Minibinder design against UPF0102 protein UT39_C0006G0036

The target is UPF0102 protein UT39_C0006G0036 from Candidatus Woesebacteria.

Target sequence: MKKNSSDKGKVGESYASLLLKKNGYKIVNKNFRSRFGEIDIVAEKDGYTYFCEVKTRWGVSFGHPEEAVNKLKLDKIKKTIDYYLQQKSGSYTSARILVIAQIINNGSLAYQKLIIVD

Starting binder sequence: MKLEDRVKARYEKSGRLTIRLTGKDGITEIEKPIPKEKVSKEALREELRRHASFAINLIEATEDEVVEVMSKAAKEALK

Here is the predicted structure of the unmutated complex.
Amino acid sequence: MKKNSSDKGKVGESYASLLLKKNGYKIVNKNFRSRFGEIDIVAEKDGYTYFCEVKTRWGVSFGHPEEAVNKLKLDKIKKTIDYYLQQKSGSYTSARILVIAQIINNGSLAYQKLIIVD
Amino acid sequence: MKLEDRVKARYEKSGRLTIRLTGKDGITEIEKPIPKEKVSKEALREELRRHASFAINLIEATEDEVVEVMSKAAKEALK
Repeated sequence: MKKNSSDKGKVGESYASLLLKKNGYKIVNKNFRSRFGEIDIVAEKDGYTYFCEVKTRWGVSFGHPEEAVNKLKLDKIKKTIDYYLQQKSGSYTSARILVIAQIINNGSLAYQKLIIVD
Repeated sequence: MKLEDRVKARYEKSGRLTIRLTGKDGITEIEKPIPKEKVSKEALREELRRHASFAINLIEATEDEVVEVMSKAAKEALK
């Protein structure tokens, strides 16, 4: 399998990870994959589990970054969350979906938006 | 810098709250659904408490200060 897809992907996740750690989140998993989809970051704070999707756009040609997370992707994320929780011995926990939309311009982070879906 | 320049909020009648946090290193926005029936200060405080350390760490504000900004935005939008 080719893993050369991106220094860009690693950069985007690095910014999101640093933001979460700086704000007291404990990152418990990265790049969790299932047959239903992927979760970029799983983090815990204050008794909640946050399932984080990181969306990164590059350059100044910019639409609405929040619209990059559509309903179809949210459905896949929800299914992957259910799978993740099932692997955790069926324990019910308070879960939230967190979307981090970022714009990186010329290698610098210009903008972040955090969207709490539920 | 005044608190209102560091913390701004917008509430839409559709039931969406957006909070903009302006810090030294950039701008962070937080967007979440809050139904119009749940915009009382107590309800907003409970929602902020779930994210209070996050918001406070970004802009060094108290819970009460942020709740006031959110409540004011909701009242203005629902006039």

All structures and outcomes here are computed predictions, and none has been measured in an experiment.

1. The starting binder is the first parent (the best design so far) and has no reliable pose, so its contacts are unknown. What do I27Y in strand 3 and F54A in helix 1 do? The modelled interaction gets weaker, and the parent stays. The mutant also lacks a reliable pose, so contacts cannot explain why.

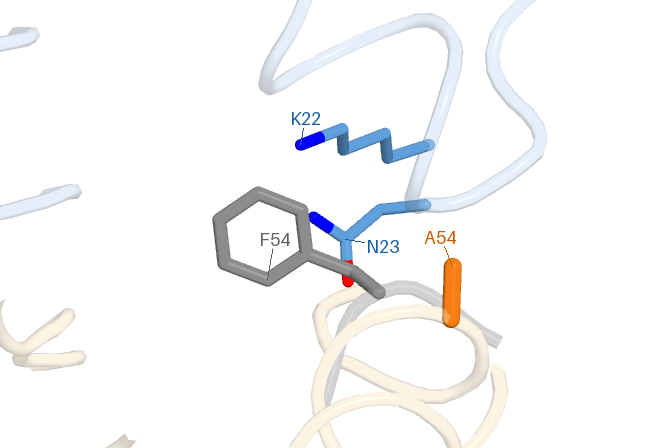
F54A near target Lys22 and Asn23, with the old side chain gray, the new one orange and target residues blue. The close-ups each come from a single predicted structure, whose polar contacts are dashed; the description keeps to bonds found in a majority of the models.

2. How do P33V in strand 3 and R50K in helix 1 compare with the same unplaced parent? They weaken the modelled interaction and are dropped. Placement remains too uncertain to suggest a cause.

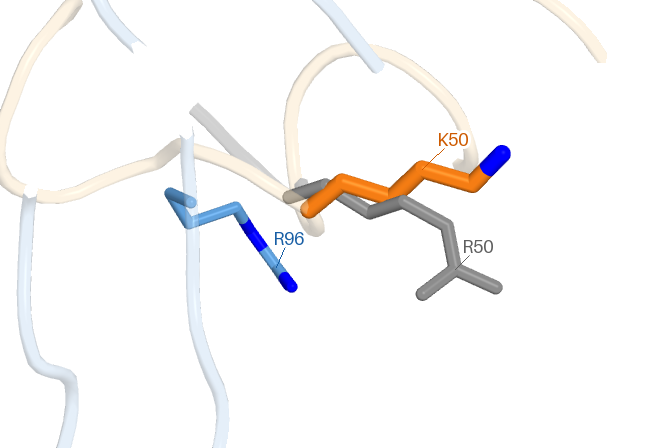
R50K beside target Arg96.

3. What follows from E47D and N57T, at helix 1 positions whose contacts are likewise unknown? The modelled interaction gets stronger, and this mutant becomes the parent. A credible pose emerges, though neither new residue consistently touches the target, so any effect may be indirect.

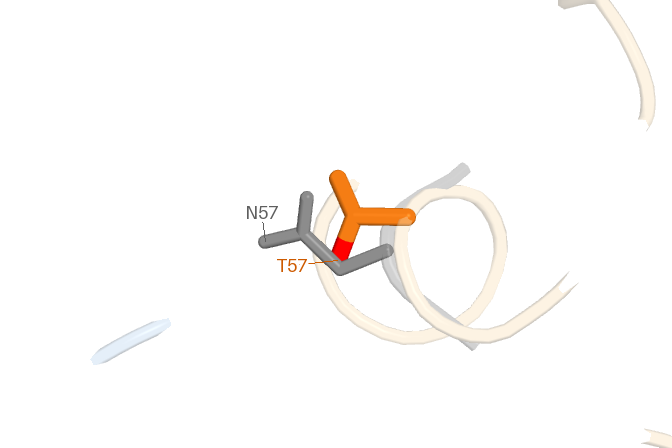
N57T, with no target residue close enough to draw.

4. In binder strand 3, Glu29 forms a salt bridge with target Lys113 and a hydrogen bond with target Tyr111, while Lys32 rests against target Ile116. What do E29R and K32L change? The modelled interaction becomes much weaker, and the pose is no longer dependable. Arginine may repel target Lys113, but its effect cannot be separated from the leucine's.

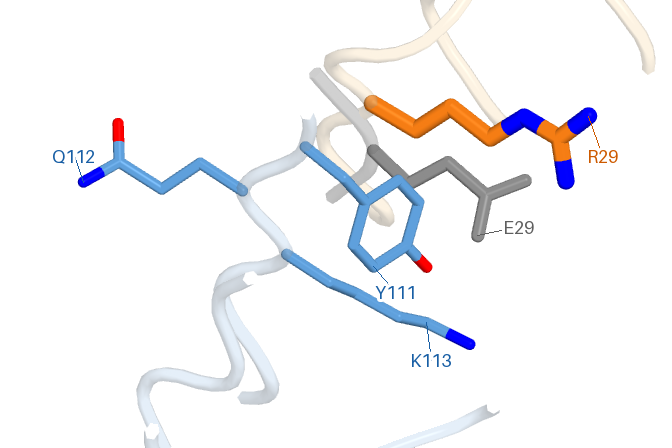
E29R with target Tyr111, Gln112 and Lys113.

5. Binder Glu29 also pairs its backbone with target Gln112 and Leu114, and binder Arg50 contacts target Lys45 and Asp46. How do E29I and R50E fare? A far weaker modelled interaction results, with no trustworthy placement. Isoleucine suits a strand but cannot form glutamate's salt bridge, and the new Glu50 may repel target Asp46.

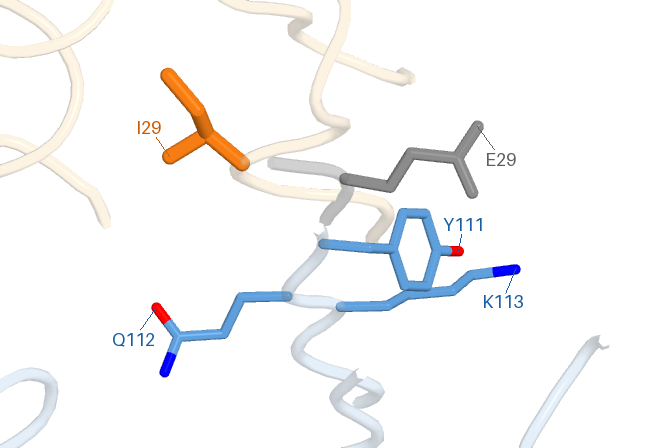
E29I with target Tyr111, Gln112 and Lys113.

6. Binder Gly26, in a loop, grazes target Ala110, and binder Thr57 has no lasting contact. What happens with G26I and T57N? The modelled interaction gets much stronger, making this the parent, with Asp47 retained and the original Asn57 restored. Ile26 lies against target Leu109 and Ala110, Asn57 brushes target Lys22, and binder Ser53 gains a hydrogen bond to target Asn23. Added hydrophobic contact is a plausible cause, although neither replacement is tested alone.

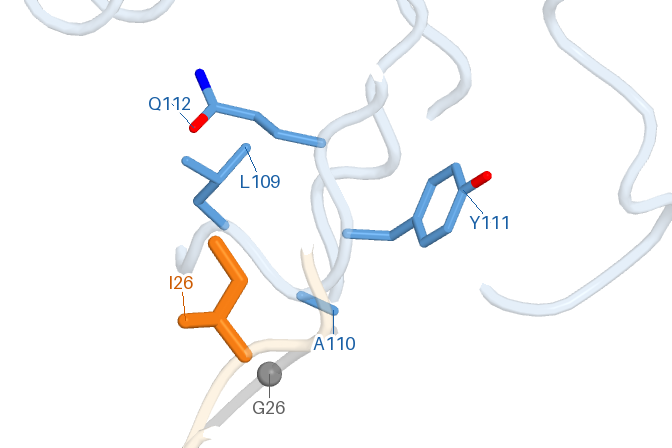
G26I beside target Leu109 and Ala110.

7. With binder Ile26 against target Leu109 and Ala110, and binder Lys32 against target Ile116, what do I26F and K32R bring? They greatly weaken the modelled interaction. Arg32 keeps its partner, but Phe26 only skims its two. Binder Ser53 loses its bond to target Asn23, and binder Phe54 leaves target Leu114. The ring may fit poorly enough to unsettle the helix.

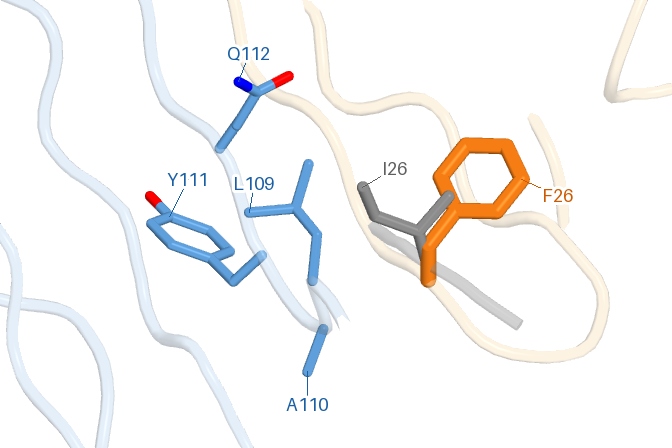
I26F beside target Leu109 and Ala110.

8. Glu31, in binder strand 3, forms a salt bridge with target Lys113, touches target Ile115 and pairs its backbone with target Leu114 and Ile116. Binder Arg50 now just reaches target Lys45 and Asp46. What about E31F with R50K? The modelled interaction is much weaker, and the pose becomes uncertain. Losing the salt bridge may matter, though R50K also appears in the weaker second mutant.

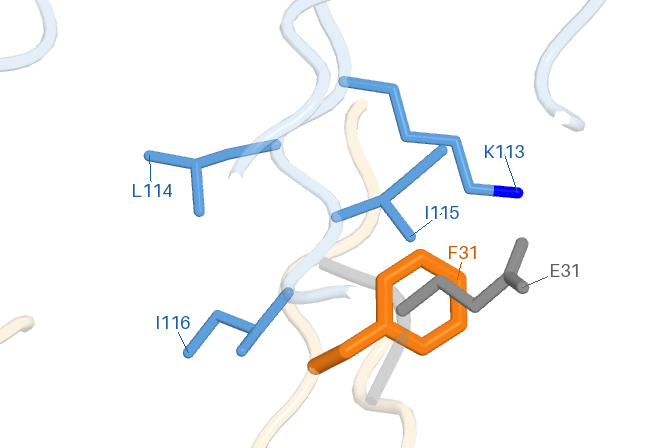
E31F with target Lys113 through Ile116.

9. Binder Glu29 engages target Tyr111 and Lys113, and binder Pro33 sits against target Ile116 and Asp118. Where do E29A and P33D lead? They give a far weaker modelled interaction without a settled pose. Alanine cannot make glutamate's polar contacts, and aspartate may be repelled by target Asp118.

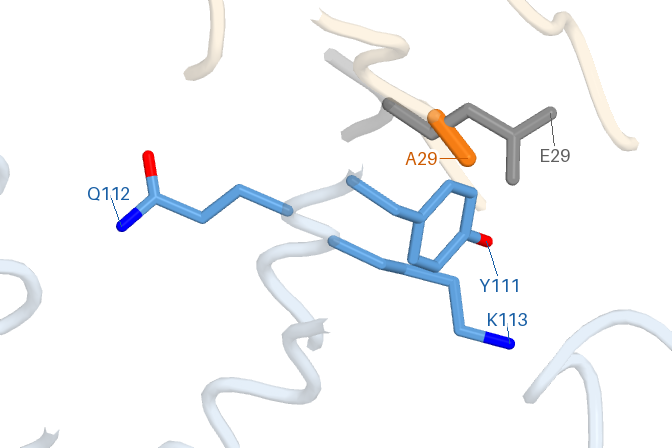
E29A with target Tyr111, Gln112 and Lys113.

10. Arg16, in binder strand 2, hydrogen-bonds to the backbone of target Ile116 and Val117. Binder Ile27 leans on target Tyr111 and pairs its backbone with target Ala110 and Gln112. How do R16K and I27A compare? The modelled interaction weakens sharply, leaving no reliable placement. Lysine offers fewer hydrogen-bond donors and alanine less packing surface, so either could contribute.

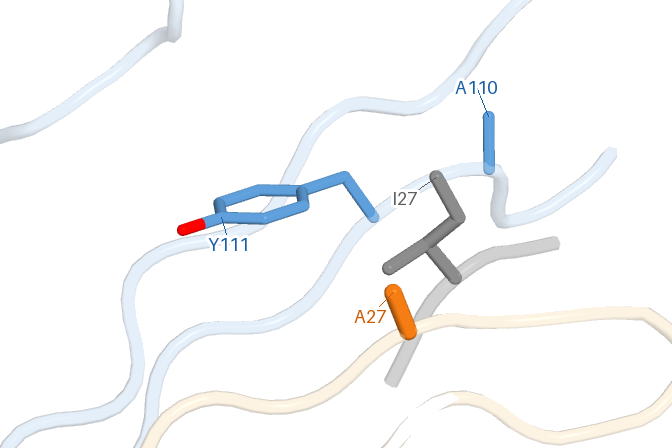
I27A near target Ala110 and Tyr111.

11. Binder Arg16 bonds to the target backbone, while Ser53 in helix 1 hydrogen-bonds to target Asn23 and the backbone of target Lys22. What results from R16M and S53T? The modelled interaction gets much weaker. Met16 makes no stable contact, and Thr53 trades serine's bonds for packing on target Asn23 and a bond to target Lys45. The lost bonds seem to outweigh new packing by binder His51 and Phe54.

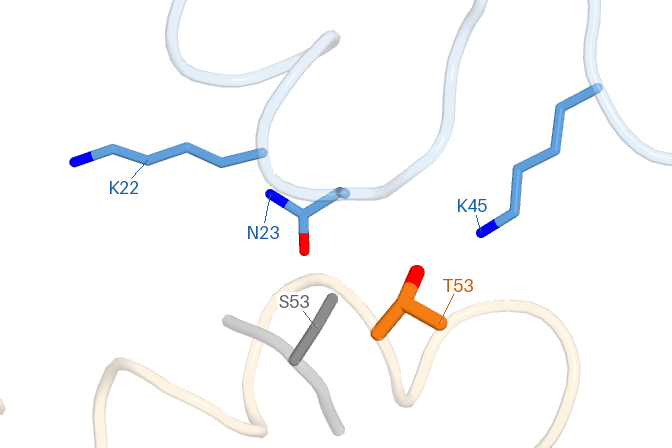
S53T among target Lys22, Asn23 and Lys45.

12. Given binder Ile27 on target Tyr111 and binder Ser53 bonded to target Lys22 and Asn23, what do I27H and S53Q do? They leave the modelled interaction far weaker, and the pose shifts. His27 preserves the backbone pairing but loses the tyrosine contact, while Gln53 touches target Asn23 without bonding. Backbone pairing apparently needs support from well-fitting side chains.

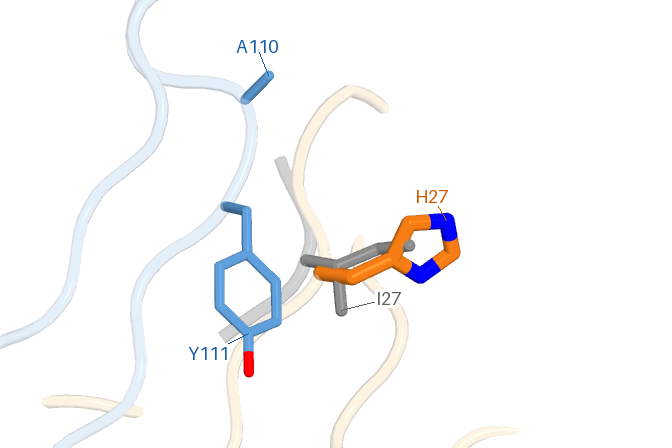
I27H near target Ala110 and Tyr111.

13. Binder Glu29 pairs with target Lys113, and His51 in helix 1 lightly touches target Asn23 and Ile116. What is the effect of E29Q and H51F? A much weaker modelled interaction follows, in a different pose. Gln29 merely grazes target Lys113, and Phe51 now meets target Tyr111 and Ile115. Glutamine keeps glutamate's shape, suggesting that charge helps position the strand, although H51F may share responsibility.

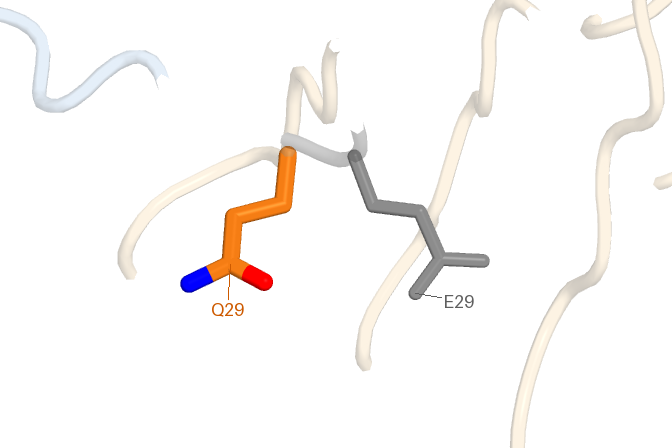
E29Q, with no target residue close enough to draw.

14. Binder Phe54 nestles against target Leu19, Asn23 and Leu114, while binder Arg16 bonds to the target backbone. How do R16K and F54Y perform? The modelled interaction gets weaker. Lys16 holds no steady contact, and Tyr54 gains hydrogen bonds with target Asn23 and Gln112 but leaves target Leu114. The new bonds apparently fail to repay those losses.

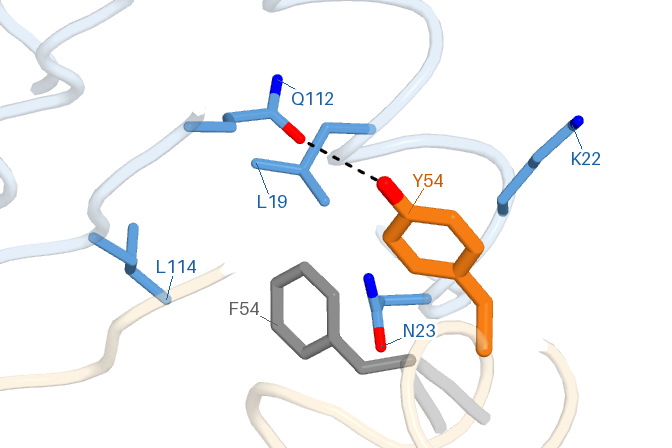
F54Y among target Leu19, Lys22, Asn23, Gln112 and Leu114.

15. What if K32Y and F54V replace the lysine on target Ile116 and the ring on target Leu19, Asn23 and Leu114? The modelled interaction weakens greatly. Tyr32 maintains its contact, but Val54 reaches only target Asn23, and binder Arg16 loses its bond to target Val117. Valine is probably too short to span the two leucines.

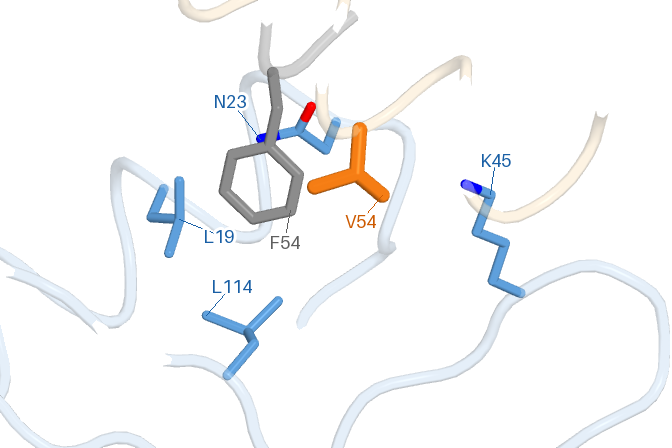
F54V among target Leu19, Asn23, Lys45 and Leu114.

16. In binder strand 3, Ile30 brushes target Leu114, and Pro33 meets target Ile116 and Asp118. What comes of I30L and P33I? The modelled interaction is far weaker, and the binder cannot be placed with confidence. Both positions stay nonpolar, so local shape may be what matters.

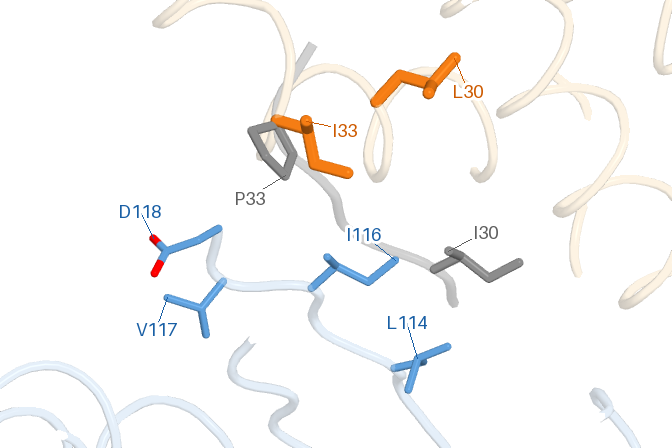
P33I and I30L with target Leu114, Ile116, Val117 and Asp118.

17. Binder Arg16 bonds to target Ile116 and Val117, and binder Ile26 covers target Leu109 and Ala110. How do R16H and I26E turn out? They make the modelled interaction much weaker and the pose unreliable. A charge on that nonpolar patch is probably costly, and histidine lacks arginine's reach.

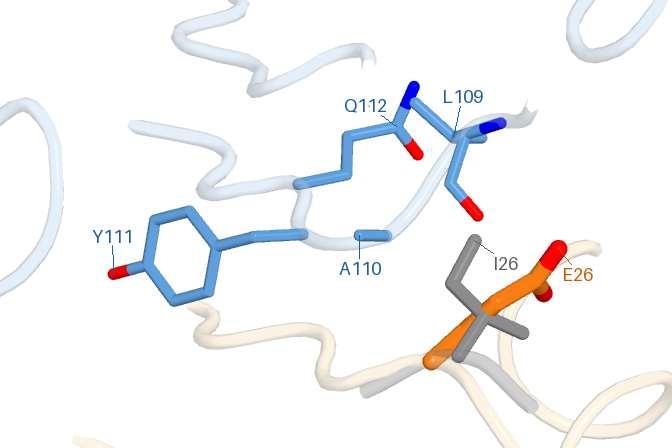
I26E beside target Leu109 and Ala110.

18. In binder helix 1, Ala43 has no persistent contact, and His51 only skims target Asn23 and Ile116. What do A43G and H51Y produce? The modelled interaction gets stronger, and both are kept. Tyr51 fits against target Tyr50, Leu114 and Ile116 and hydrogen-bonds to target Arg96. Binder Arg49 and Arg50 gain backbone hydrogen bonds with target Lys45 and Tyr25, respectively, while binder Arg16 loses its bonds. Tyrosine probably fills an underused site, though a contribution from Gly43 cannot be excluded.

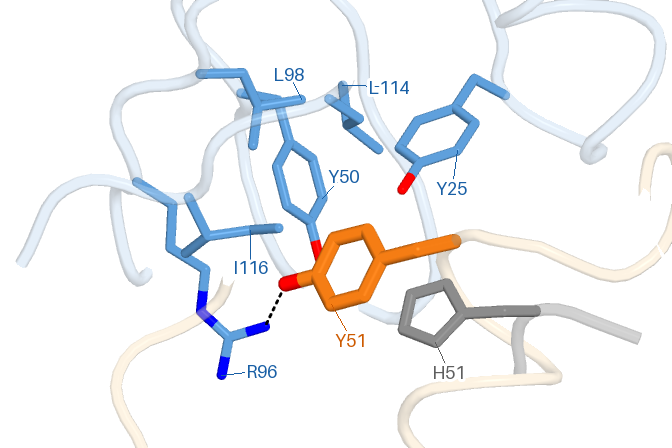
H51Y among target Tyr25, Tyr50, Arg96, Leu98, Leu114 and Ile116.

This last mutant is the best overall. It carries G26I, A43G, E47D and H51Y, and its modelled interaction is much stronger than the starting binder's.

Final binder sequence: MKLEDRVKARYEKSGRLTIRLTGKDIITEIEKPIPKEKVSKEGLREDLRRYASFAINLIEATEDEVVEVMSKAAKEALK

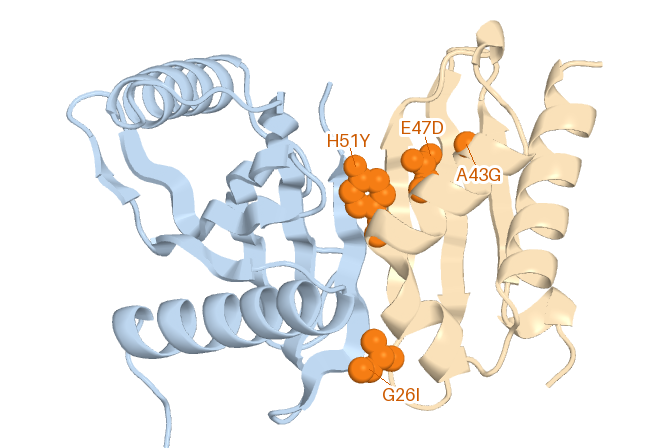
The final complex, with the target pale blue, the binder pale orange and side chains that differ from the start as orange spheres.

The predictions favor a binder strand whose positions 27, 29 and 31 pair with the target backbone from Ala110 to Ile116. Branched hydrophobic side chains at binder positions 26 and 27 cover target Leu109 and Tyr111, and glutamates at 29 and 31 form salt bridges with target Lys113. Binder Lys32 and Pro33 continue the packing over target Ile116.

On the binder helix, the predictions favor tyrosine at 51 for both packing and a bond to target Arg96, a small serine at 53 for bonding to target Asn23, and phenylalanine at 54, which finally rests against target Lys22. Binder positions 49 and 50 add backbone hydrogen bonds.

Because replacements come in pairs, individual cautions remain inferences. The predictions argue against removing either glutamate's charge, putting a charge or an aromatic ring at binder position 26, replacing Ile27 or Pro33, enlarging Ser53 or shrinking Phe54.